Student: The target is pyridoxamine 5'-phosphate oxidase from Streptomyces: MYANDGFRELDRQECLQLLAKVPVGRIVHTRQALPAVLPVNFALDGDGTVLLRTSAASELVRAIHGSVVAFEADQVDPDTQSGWSVVVTGAATVVTDAAEHERLVRTGPRSWAPAPHEVFVRIAPELVTGRELVGGRSLYGLTP

The starting design is a nanobody: EVQLVESGGGLVQAGGSLRLSCVASGIEIEYHYVAWYRQPPGNERDWVATIGGDLTFYADSVKGRFTVSRDNAKNTLYLQMNSLEPEDTATYYCWDQNSAIWGQGTLVTVSS

Co-folded model of the target and the binder:
Amino acid sequence: MYANDGFRELDRQECLQLLAKVPVGRIVHTRQALPAVLPVNFALDGDGTVLLRTSAASELVRAIHGSVVAFEADQVDPDTQSGWSVVVTGAATVVTDAAEHERLVRTGPRSWAPAPHEVFVRIAPELVTGRELVGGRSLYGLTP
Amino acid sequence: EVQLVESGGGLVQAGGSLRLSCVASGIEIEYHYVAWYRQPPGNERDWVATIGGDLTFYADSVKGRFTVSRDNAKNTLYLQMNSLEPEDTATYYCWDQNSAIWGQGTLVTVSS
């Protein structure tokens, strides 16, 4: 007898706690009717907004247009076969207000690959979902 | 340059209390998710507590005994540790999620 898939669903606060443990995730959006995935470093704002810092000229900035995107972060320990995954789904917007931009230069994410003319992208935490994989040996050979 | 400097560690008897401080420079902790971790002797670094916005989060092992807080005017993160046990003996580090920078740590020893 086996638990349903071995995952525990996480509530919003658990998700934010876990997101705050890692500095890198992946932004997922649609480009020309295809999924596009880009690893990015990020910061959390106090309300759980995901903040990215990127080049104004990047394909990402052109693609988002205020559209809904997903942002995913995870941490997996292969030794214990345990970990978690969190997805933030929401509207992505480019910061255009000059005062807000200056605040984010001071307080926002560091750029790991600095470029001229950087902008900030905010991903609103409209839907925050997550799962925790409870560790241990496979109890039955049907696990992947 | 981002720096995090912990202080307030020391020797304390079991059942006692201690307050750790982490003074930040180069960032404004009001806007960040910042955390306490600890590394017991000979072991890996373990998460203890996080504060971000109005939210606080605690590892199960410290919930009810430890309190994380901050003073935005002093740009300082605190960890109030009560009802200390010998298992709480560790070097305590602060960590800033935004910059991914660690402090250098402060040693807490809890004697039985």
């Amino acid at each position: 007898m086996y638990a349903n898939d071995g995952f525990r669903e996480l509530d919003r606060q658990e998700c934010l706690q876990l997101l705050a443990k890692v500095p890198v995730g992946r932004i997922v959006h649609t480009r020309q009717a295809l999924p596009a995935v880009l690893p990015v470093n990020f910061a959390l704002d106090g309300d759980g907004t995901v903040l990215l810092r990127t080049s104004a000229a990047s394909e990402l900035v052109r693609a988002i247009h205020g559209s809904v995107v997903a942002f995913e972060a995870d941490q997996v320990d292969p030794d214990t076969q345990s970990g978690w995954s969190v997805v933030v789904t929401g509207a992505a917007t480019v910061v255009t207000d000059a005062a807000e931009h200056e605040r984010l230069v001071r307080t926002g994410p560091r750029s790991w690959a600095p470029a001229p003319h950087e902008v900030f992208v905010r991903i609103a935490p409209e839907l925050v979902t997550g799962r925790e994989l409870v560790g241990g040996r496979s109890l039955y050979g049907l696990t992947p | 340059e981002v720096q995090l400097v912990e202080s307030g560690g020391g020797l304390v008897q079991a059942g006692g209390s201690l307050r750790l401080s982490c003074v930040a420079s180069g960032i404004e902790i009001e806007y960040h998710y910042v955390a306490w971790y600890r590394q017991p002797p000979g072991n890996e670094r373990d998460w203890v507590a996080t504060i971000g916005g109005d939210l606080t989060f605690y590892a199960d092992s410290v919930k009810g005994r430890f309190t994380v807080s901050r003073d935005n005017a002093k740009n300082t993160l605190y960890l109030q540790m009560n009802s200390l046990e010998p298992e709480d003996t560790a070097t305590y580090y602060c960590w800033d999620q935004n910059s991914a920078i660690w402090g250098q740590g402060t040693l807490v020893t809890v004697s039985s």

How does it sit on the target?

Tutor: Every structure and outcome here comes from prediction rather than measurement. Numbering is sequential along each chain, with no antibody scheme.

In the binder's CDR3 loop, Gln97 hydrogen-bonds to the backbone of target Val22, Phe42 and Leu44, and Asn98 to that of Thr107 and Gly108. In CDR1, Tyr33 rests against target Ala20 and Leu44 through Gly46, His32 bonds to Thr107's backbone, and Glu28 forms a salt bridge with Arg106. Phe57 of CDR2 and framework Trp47 lie along the target helix carrying Gln13, Gln17 and Lys21.

Student: Explain what changing the binder's tyrosine 31 to lysine and serine 99 to glycine does to binding.

Tutor: It enhances predicted binding, and this mutant becomes the working design. Tyr31 leaned on target Thr107, whereas Lys31 brushes Asp45 and Gly46. Position 99 only grazes target Arg110 either way. Binder Tyr33, Gln97 and Asn98 gain hydrogen bonds to the backbone of Gly46, Leu19 and Arg110 respectively, while the salt bridge and the Phe42 bond disappear. The loops may settle better, though neither substitution can take sole credit.

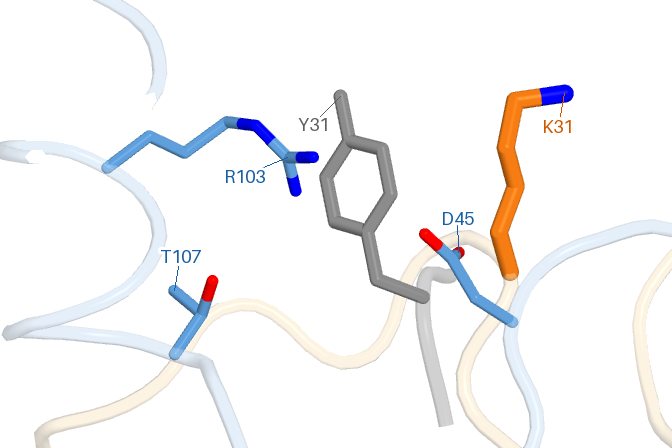
Tyrosine 31 to lysine, with the old side chain gray, the new one orange, and target Asp45, Arg103 and Thr107 blue. Dashes in these pictures mark polar contacts in a single prediction; the description keeps to bonds found in a majority of the models.

Student: Is the mutant with phenylalanine 57 to tryptophan and glycine 99 to lysine stronger or weaker than the working design?

Tutor: Far weaker, by prediction. Trp57 keeps phenylalanine's contacts with target Gln13 and Gln17, adding Leu16 and a hydrogen bond to Gln13's backbone. Lys99 bonds to the backbone of target Arg106 and Gly108, but brings its positive charge near target Arg53. Repulsion, the larger ring or lost glycine flexibility could outweigh the new bonds.

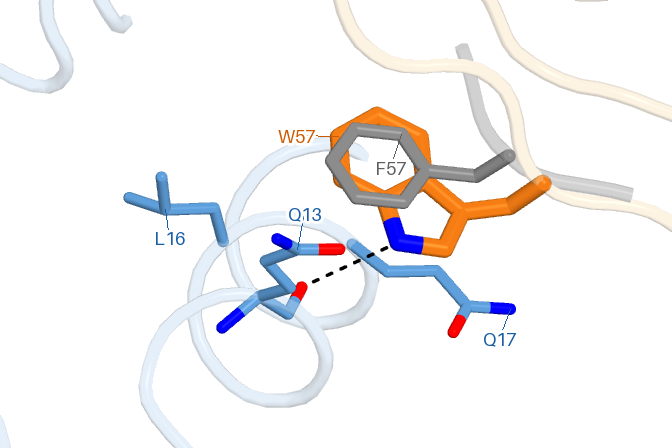
Phenylalanine 57 to tryptophan, beside target Gln13, Leu16 and Gln17.

Student: Does tyrosine 33 to valine, with phenylalanine 57 to leucine, reduce the binder's hold?

Tutor: Yes, the modelled hold is greatly reduced. The binder adopts a different pose: position 33 leaves target Ala20, Leu44 and Gly46 for His117 and Val119, and position 57 moves to target His65 and Val94. Two smaller side chains probably cannot fill the space the rings occupied.

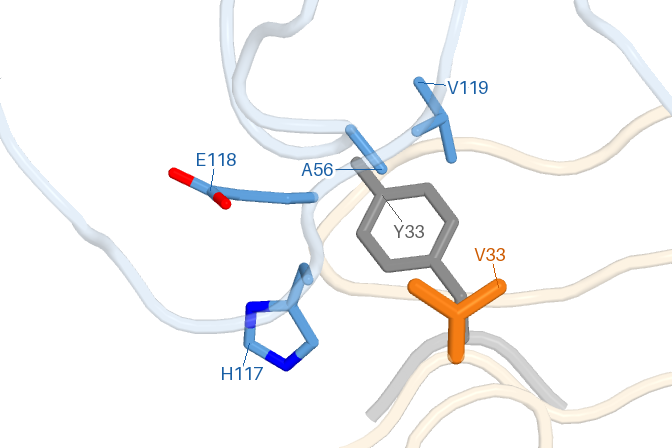
Tyrosine 33 to valine near target His117 and Val119, with the old binder laid onto the new pose.

Student: Weaker or stronger: the binder with glycine 26 to glutamine and phenylalanine 57 to glutamine?

Tutor: Much weaker in the prediction, with no reliable placement to inspect. Gly26 only skimmed target Arg106, so losing Phe57's packing on the helix seems the likelier cause.

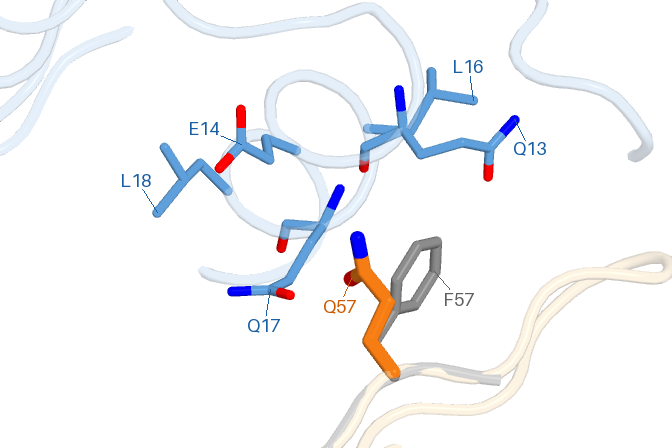
Phenylalanine 57 to glutamine, overlaid on the earlier pose near target Gln13, Leu16 and Gln17.

Student: Does the mutant with only phenylalanine 57 to asparagine retain less affinity than the working design?

Tutor: Yes, it is predicted to retain far less, and its pose is uncertain. This isolates position 57: a small polar amide apparently cannot replace a broad ring lying against target Gln13 and Gln17. Even polar target residues offer surfaces for aromatic packing.

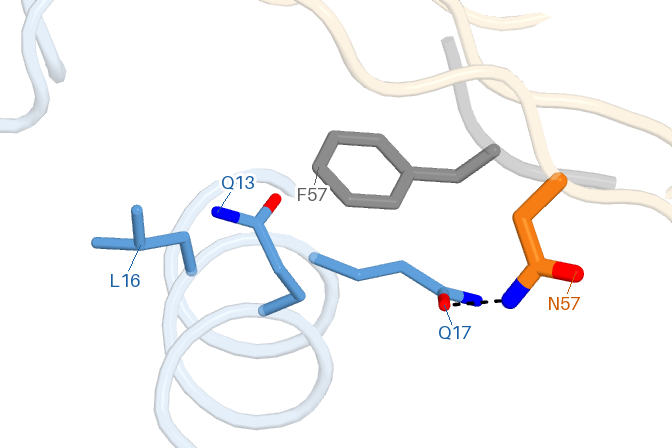
Phenylalanine 57 to asparagine, with target Gln13, Leu16 and Gln17.

Student: Explain what glycine 53 to arginine and leucine 55 to phenylalanine do to binding.

Tutor: They severely impair predicted binding, leaving no dependable pose. In CDR2, Gly53 lightly touched target Gly46, and Leu55 just reached Gln13 and Leu16. Two bulkier residues may crowd this edge of the interface.

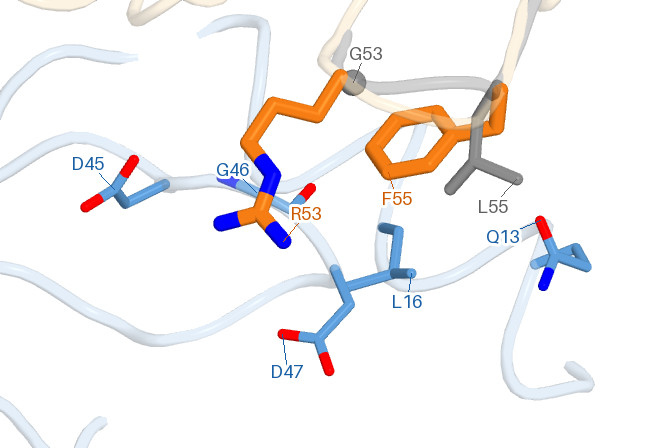
Glycine 53 to arginine and leucine 55 to phenylalanine, overlaid on the earlier pose near target Gln13, Leu16 and Gly46.

Student: Is the mutant with glutamate 28 to phenylalanine and glutamine 97 to leucine a stronger or weaker binder?

Tutor: Far weaker, as computed, and it cannot be placed with confidence. Glu28 rested on target Thr107, while Gln97 bonded to the backbone of Leu19, Val22 and Leu44. Leucine's side chain cannot make those bonds, a plausible cause, although Phe28 may contribute.

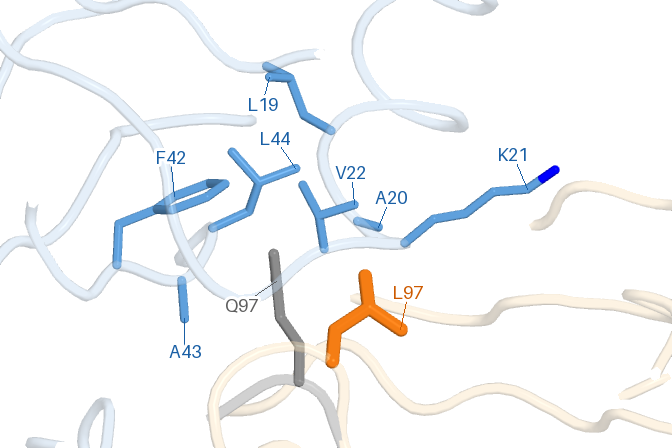
Glutamine 97 to leucine, overlaid on the earlier pose among target Leu19, Val22 and Leu44.

Student: Do glycine 53 to glutamate and leucine 55 to valine loosen the hold?

Tutor: Yes, the expected hold drops sharply, and no clear pose emerges. Glutamate could be repelled by target Asp45 and Asp47, and valine has less reach toward the helix. Since mutants with either charge at binder position 53 fare badly, lack of room may matter more than charge, but both also alter position 55.

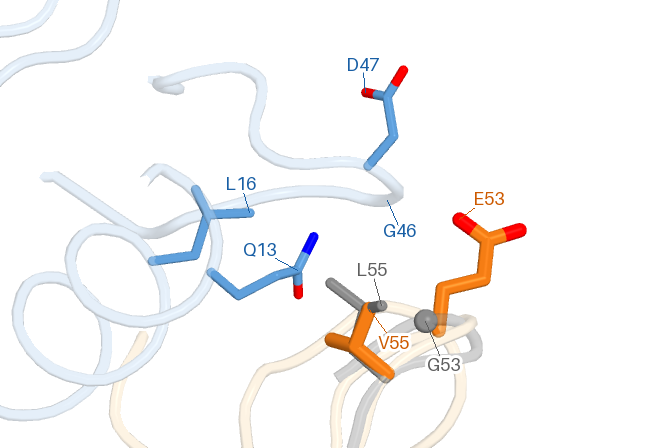
Glycine 53 to glutamate and leucine 55 to valine, overlaid on the earlier pose near target Leu16, Gly46 and Asp47.

Student: Weaker or stronger: the binder with asparagine 98 to proline?

Tutor: Predicted to be much weaker. Proline keeps the packing on target Ala43 and the backbone bond with Arg110, and trades Gly108 for Pro109, but loses the hydrogen bond to Thr107's backbone. The missing amide, or proline's constraint on CDR3, could be responsible.

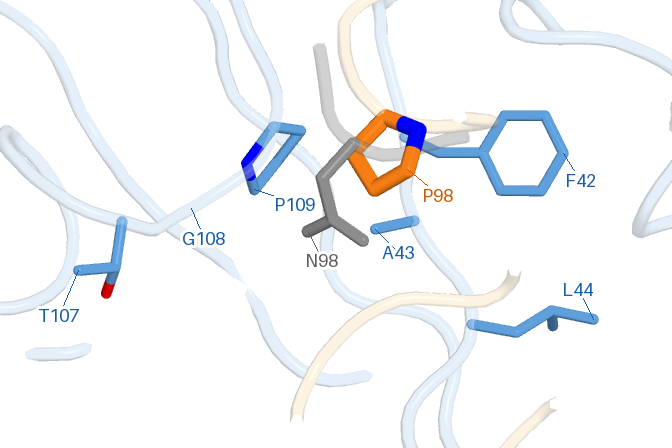
Asparagine 98 to proline, beside target Ala43, Thr107, Gly108 and Pro109.

Student: With glutamate 28 to threonine and leucine 55 to methionine, does the binder retain less affinity?

Tutor: No, its predicted affinity rises, and both substitutions enter the working design. Thr28 touches target Thr107 more lightly than glutamate did. Met55 packs against target Leu16 and Asp47, where leucine made only glancing contact with the helix, and binder Trp95 gains a hydrogen bond to Ala20's backbone. Methionine's flexible reach may help, though its effect is not separated from threonine's.

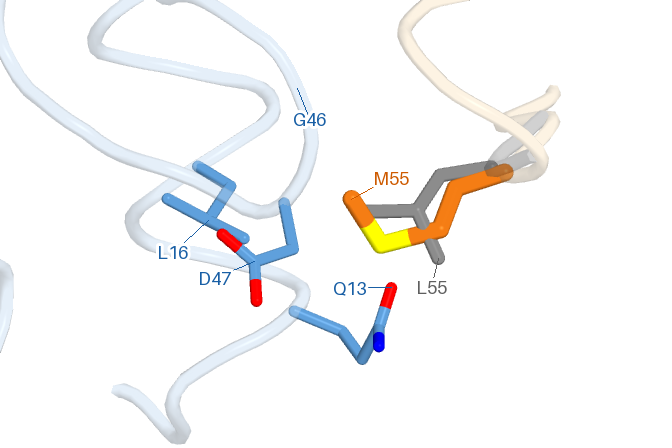
Leucine 55 to methionine, with target Gln13, Leu16 and Asp47.

Student: Explain what histidine 32 to threonine and asparagine 98 to tyrosine do.

Tutor: They greatly impair modelled binding, and the pose becomes unreliable. Both original residues bonded to the backbone of target Thr107. Threonine may be too short to do so, and tyrosine too large for asparagine's place against target Ala43, Gly108 and Pro109.

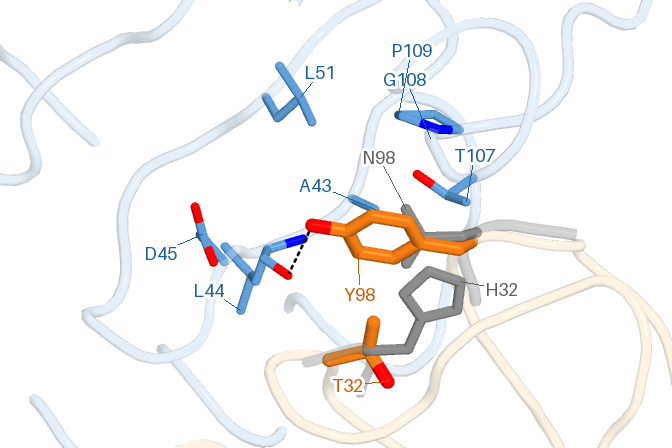
Histidine 32 to threonine and asparagine 98 to tyrosine, near target Ala43, Thr107 and Gly108.

Student: Is the mutant with histidine 32 to leucine and alanine 100 to tryptophan stronger or weaker than the working design?

Tutor: Far weaker by prediction, without a trustworthy pose. Leucine cannot reproduce histidine's hydrogen bond to target Thr107, and tryptophan may overfill the spot where Ala100 met target Pro23 and Trp112. Either could account for the loss.

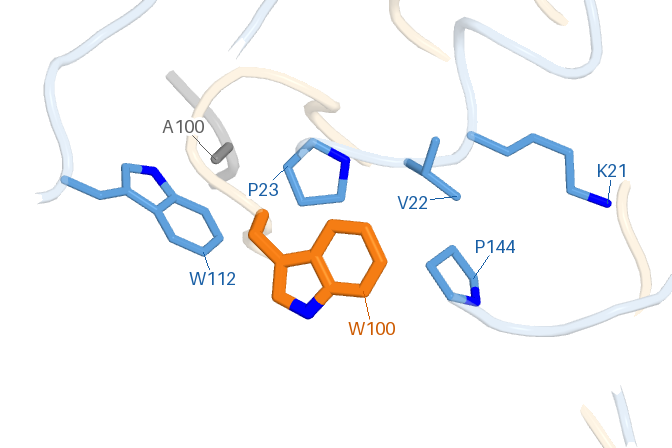
Alanine 100 to tryptophan, near target Pro23 and Trp112.

Student: Do glycine 26 to serine and phenylalanine 57 to leucine reduce the hold?

Tutor: Yes, the computed hold falls steeply, and the placement is unresolved. Gly26 had no consistent target contact, so suspicion falls on losing the ring against target Gln13 and Gln17. Hydrophobicity alone may not suffice there, though serine could also disturb CDR1.

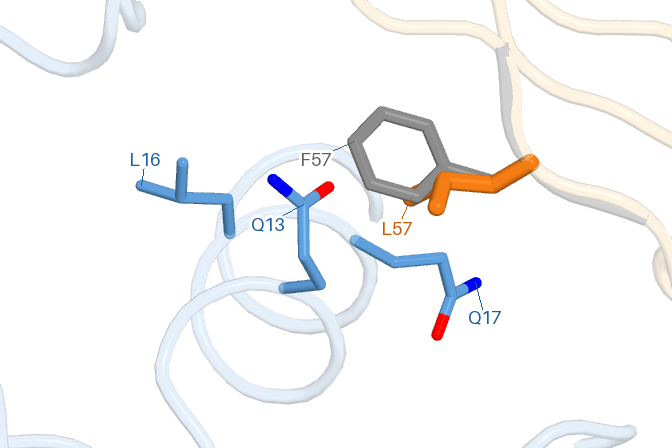
Phenylalanine 57 to leucine, overlaid on the earlier pose beside target Gln13, Leu16 and Gln17.

Student: Weaker or stronger: the binder with tyrosine 33 to tryptophan?

Tutor: Stronger in the prediction, so it becomes the working design. Tryptophan preserves the packing on target Ala20 and Leu44 and the hydrogen bond to Gly46's backbone, while exchanging Asp45 for Leu16. The larger ring probably covers this hydrophobic patch better. The binder's backbone also gains bonds, from Thr28 to target Thr107 and from Lys31 and Gly53 to target Gly46.

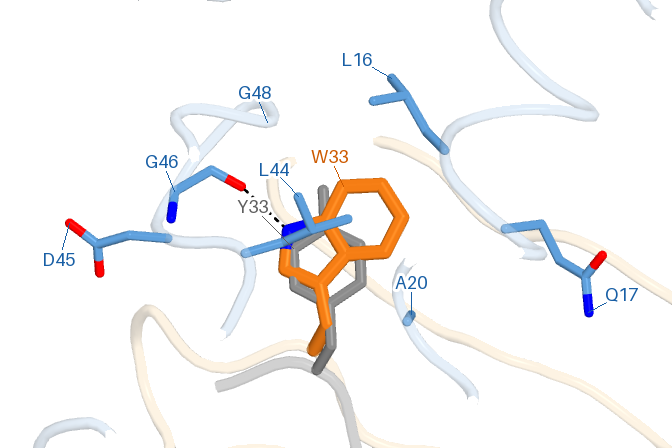
Tyrosine 33 to tryptophan, among target Leu16, Ala20, Leu44 and Gly46.

Student: Does the mutant with phenylalanine 57 to glycine and glutamine 97 to tyrosine retain less affinity?

Tutor: Yes, far less is predicted, and no convincing pose remains. Glycine removes the ring that lay on the target helix, while tyrosine probably fits poorly where glutamine bonded to target Leu19, Val22 and Leu44.

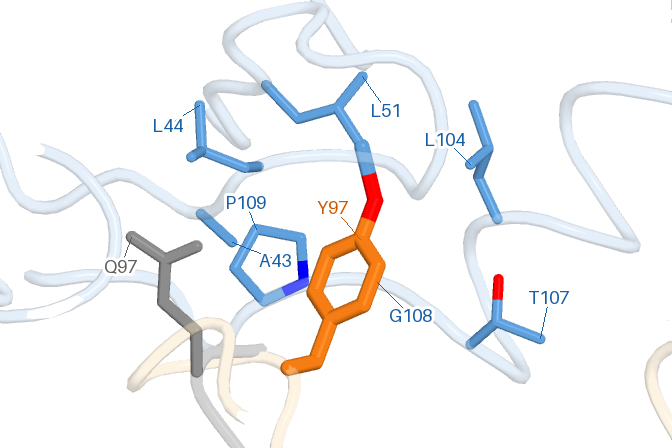
Glutamine 97 to tyrosine, with target Ala43, Leu44 and Thr107.

Student: Which design is best overall?

Tutor: The one carrying Thr28, Lys31, Trp33, Met55 and Gly99. It is predicted to bind far better than the start, with a confidently modelled interface.

Its sequence is: EVQLVESGGGLVQAGGSLRLSCVASGITIEKHWVAWYRQPPGNERDWVATIGGDMTFYADSVKGRFTVSRDNAKNTLYLQMNSLEPEDTATYYCWDQNGAIWGQGTLVTVSS

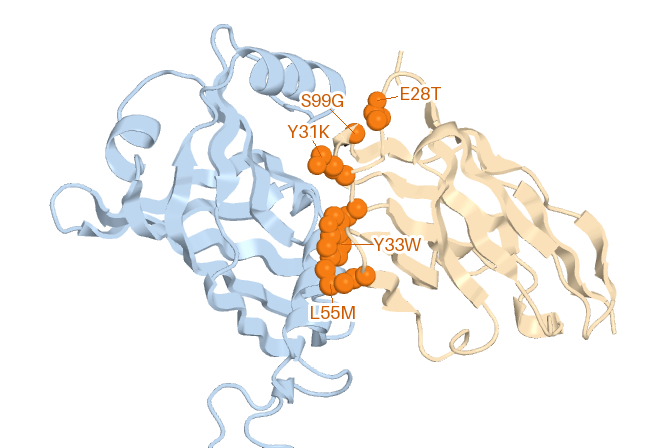
The final complex, with the target pale blue, the binder pale orange and side chains that differ from the start as orange spheres.

Student: What does this target want from a binder?

Tutor: The predictions favor aromatic packing on its helix and hydrogen bonds to its exposed backbone. On the binder, that means tryptophan at 33 over target Leu16, Ala20 and Leu44, phenylalanine at 57 against Gln13 and Gln17, and asparagine at 98 beside the Gly108 loop. Paired substitutions suggest, less directly, keeping the hydrogen-bonding side chains of His32 and Gln97, flexible methionine at 55, and small residues at 53, 99 and 100.

They disfavor giving up the ring at 57 or placing proline at 98, and probably adding bulk or charge at 53 or a positive charge near target Arg53.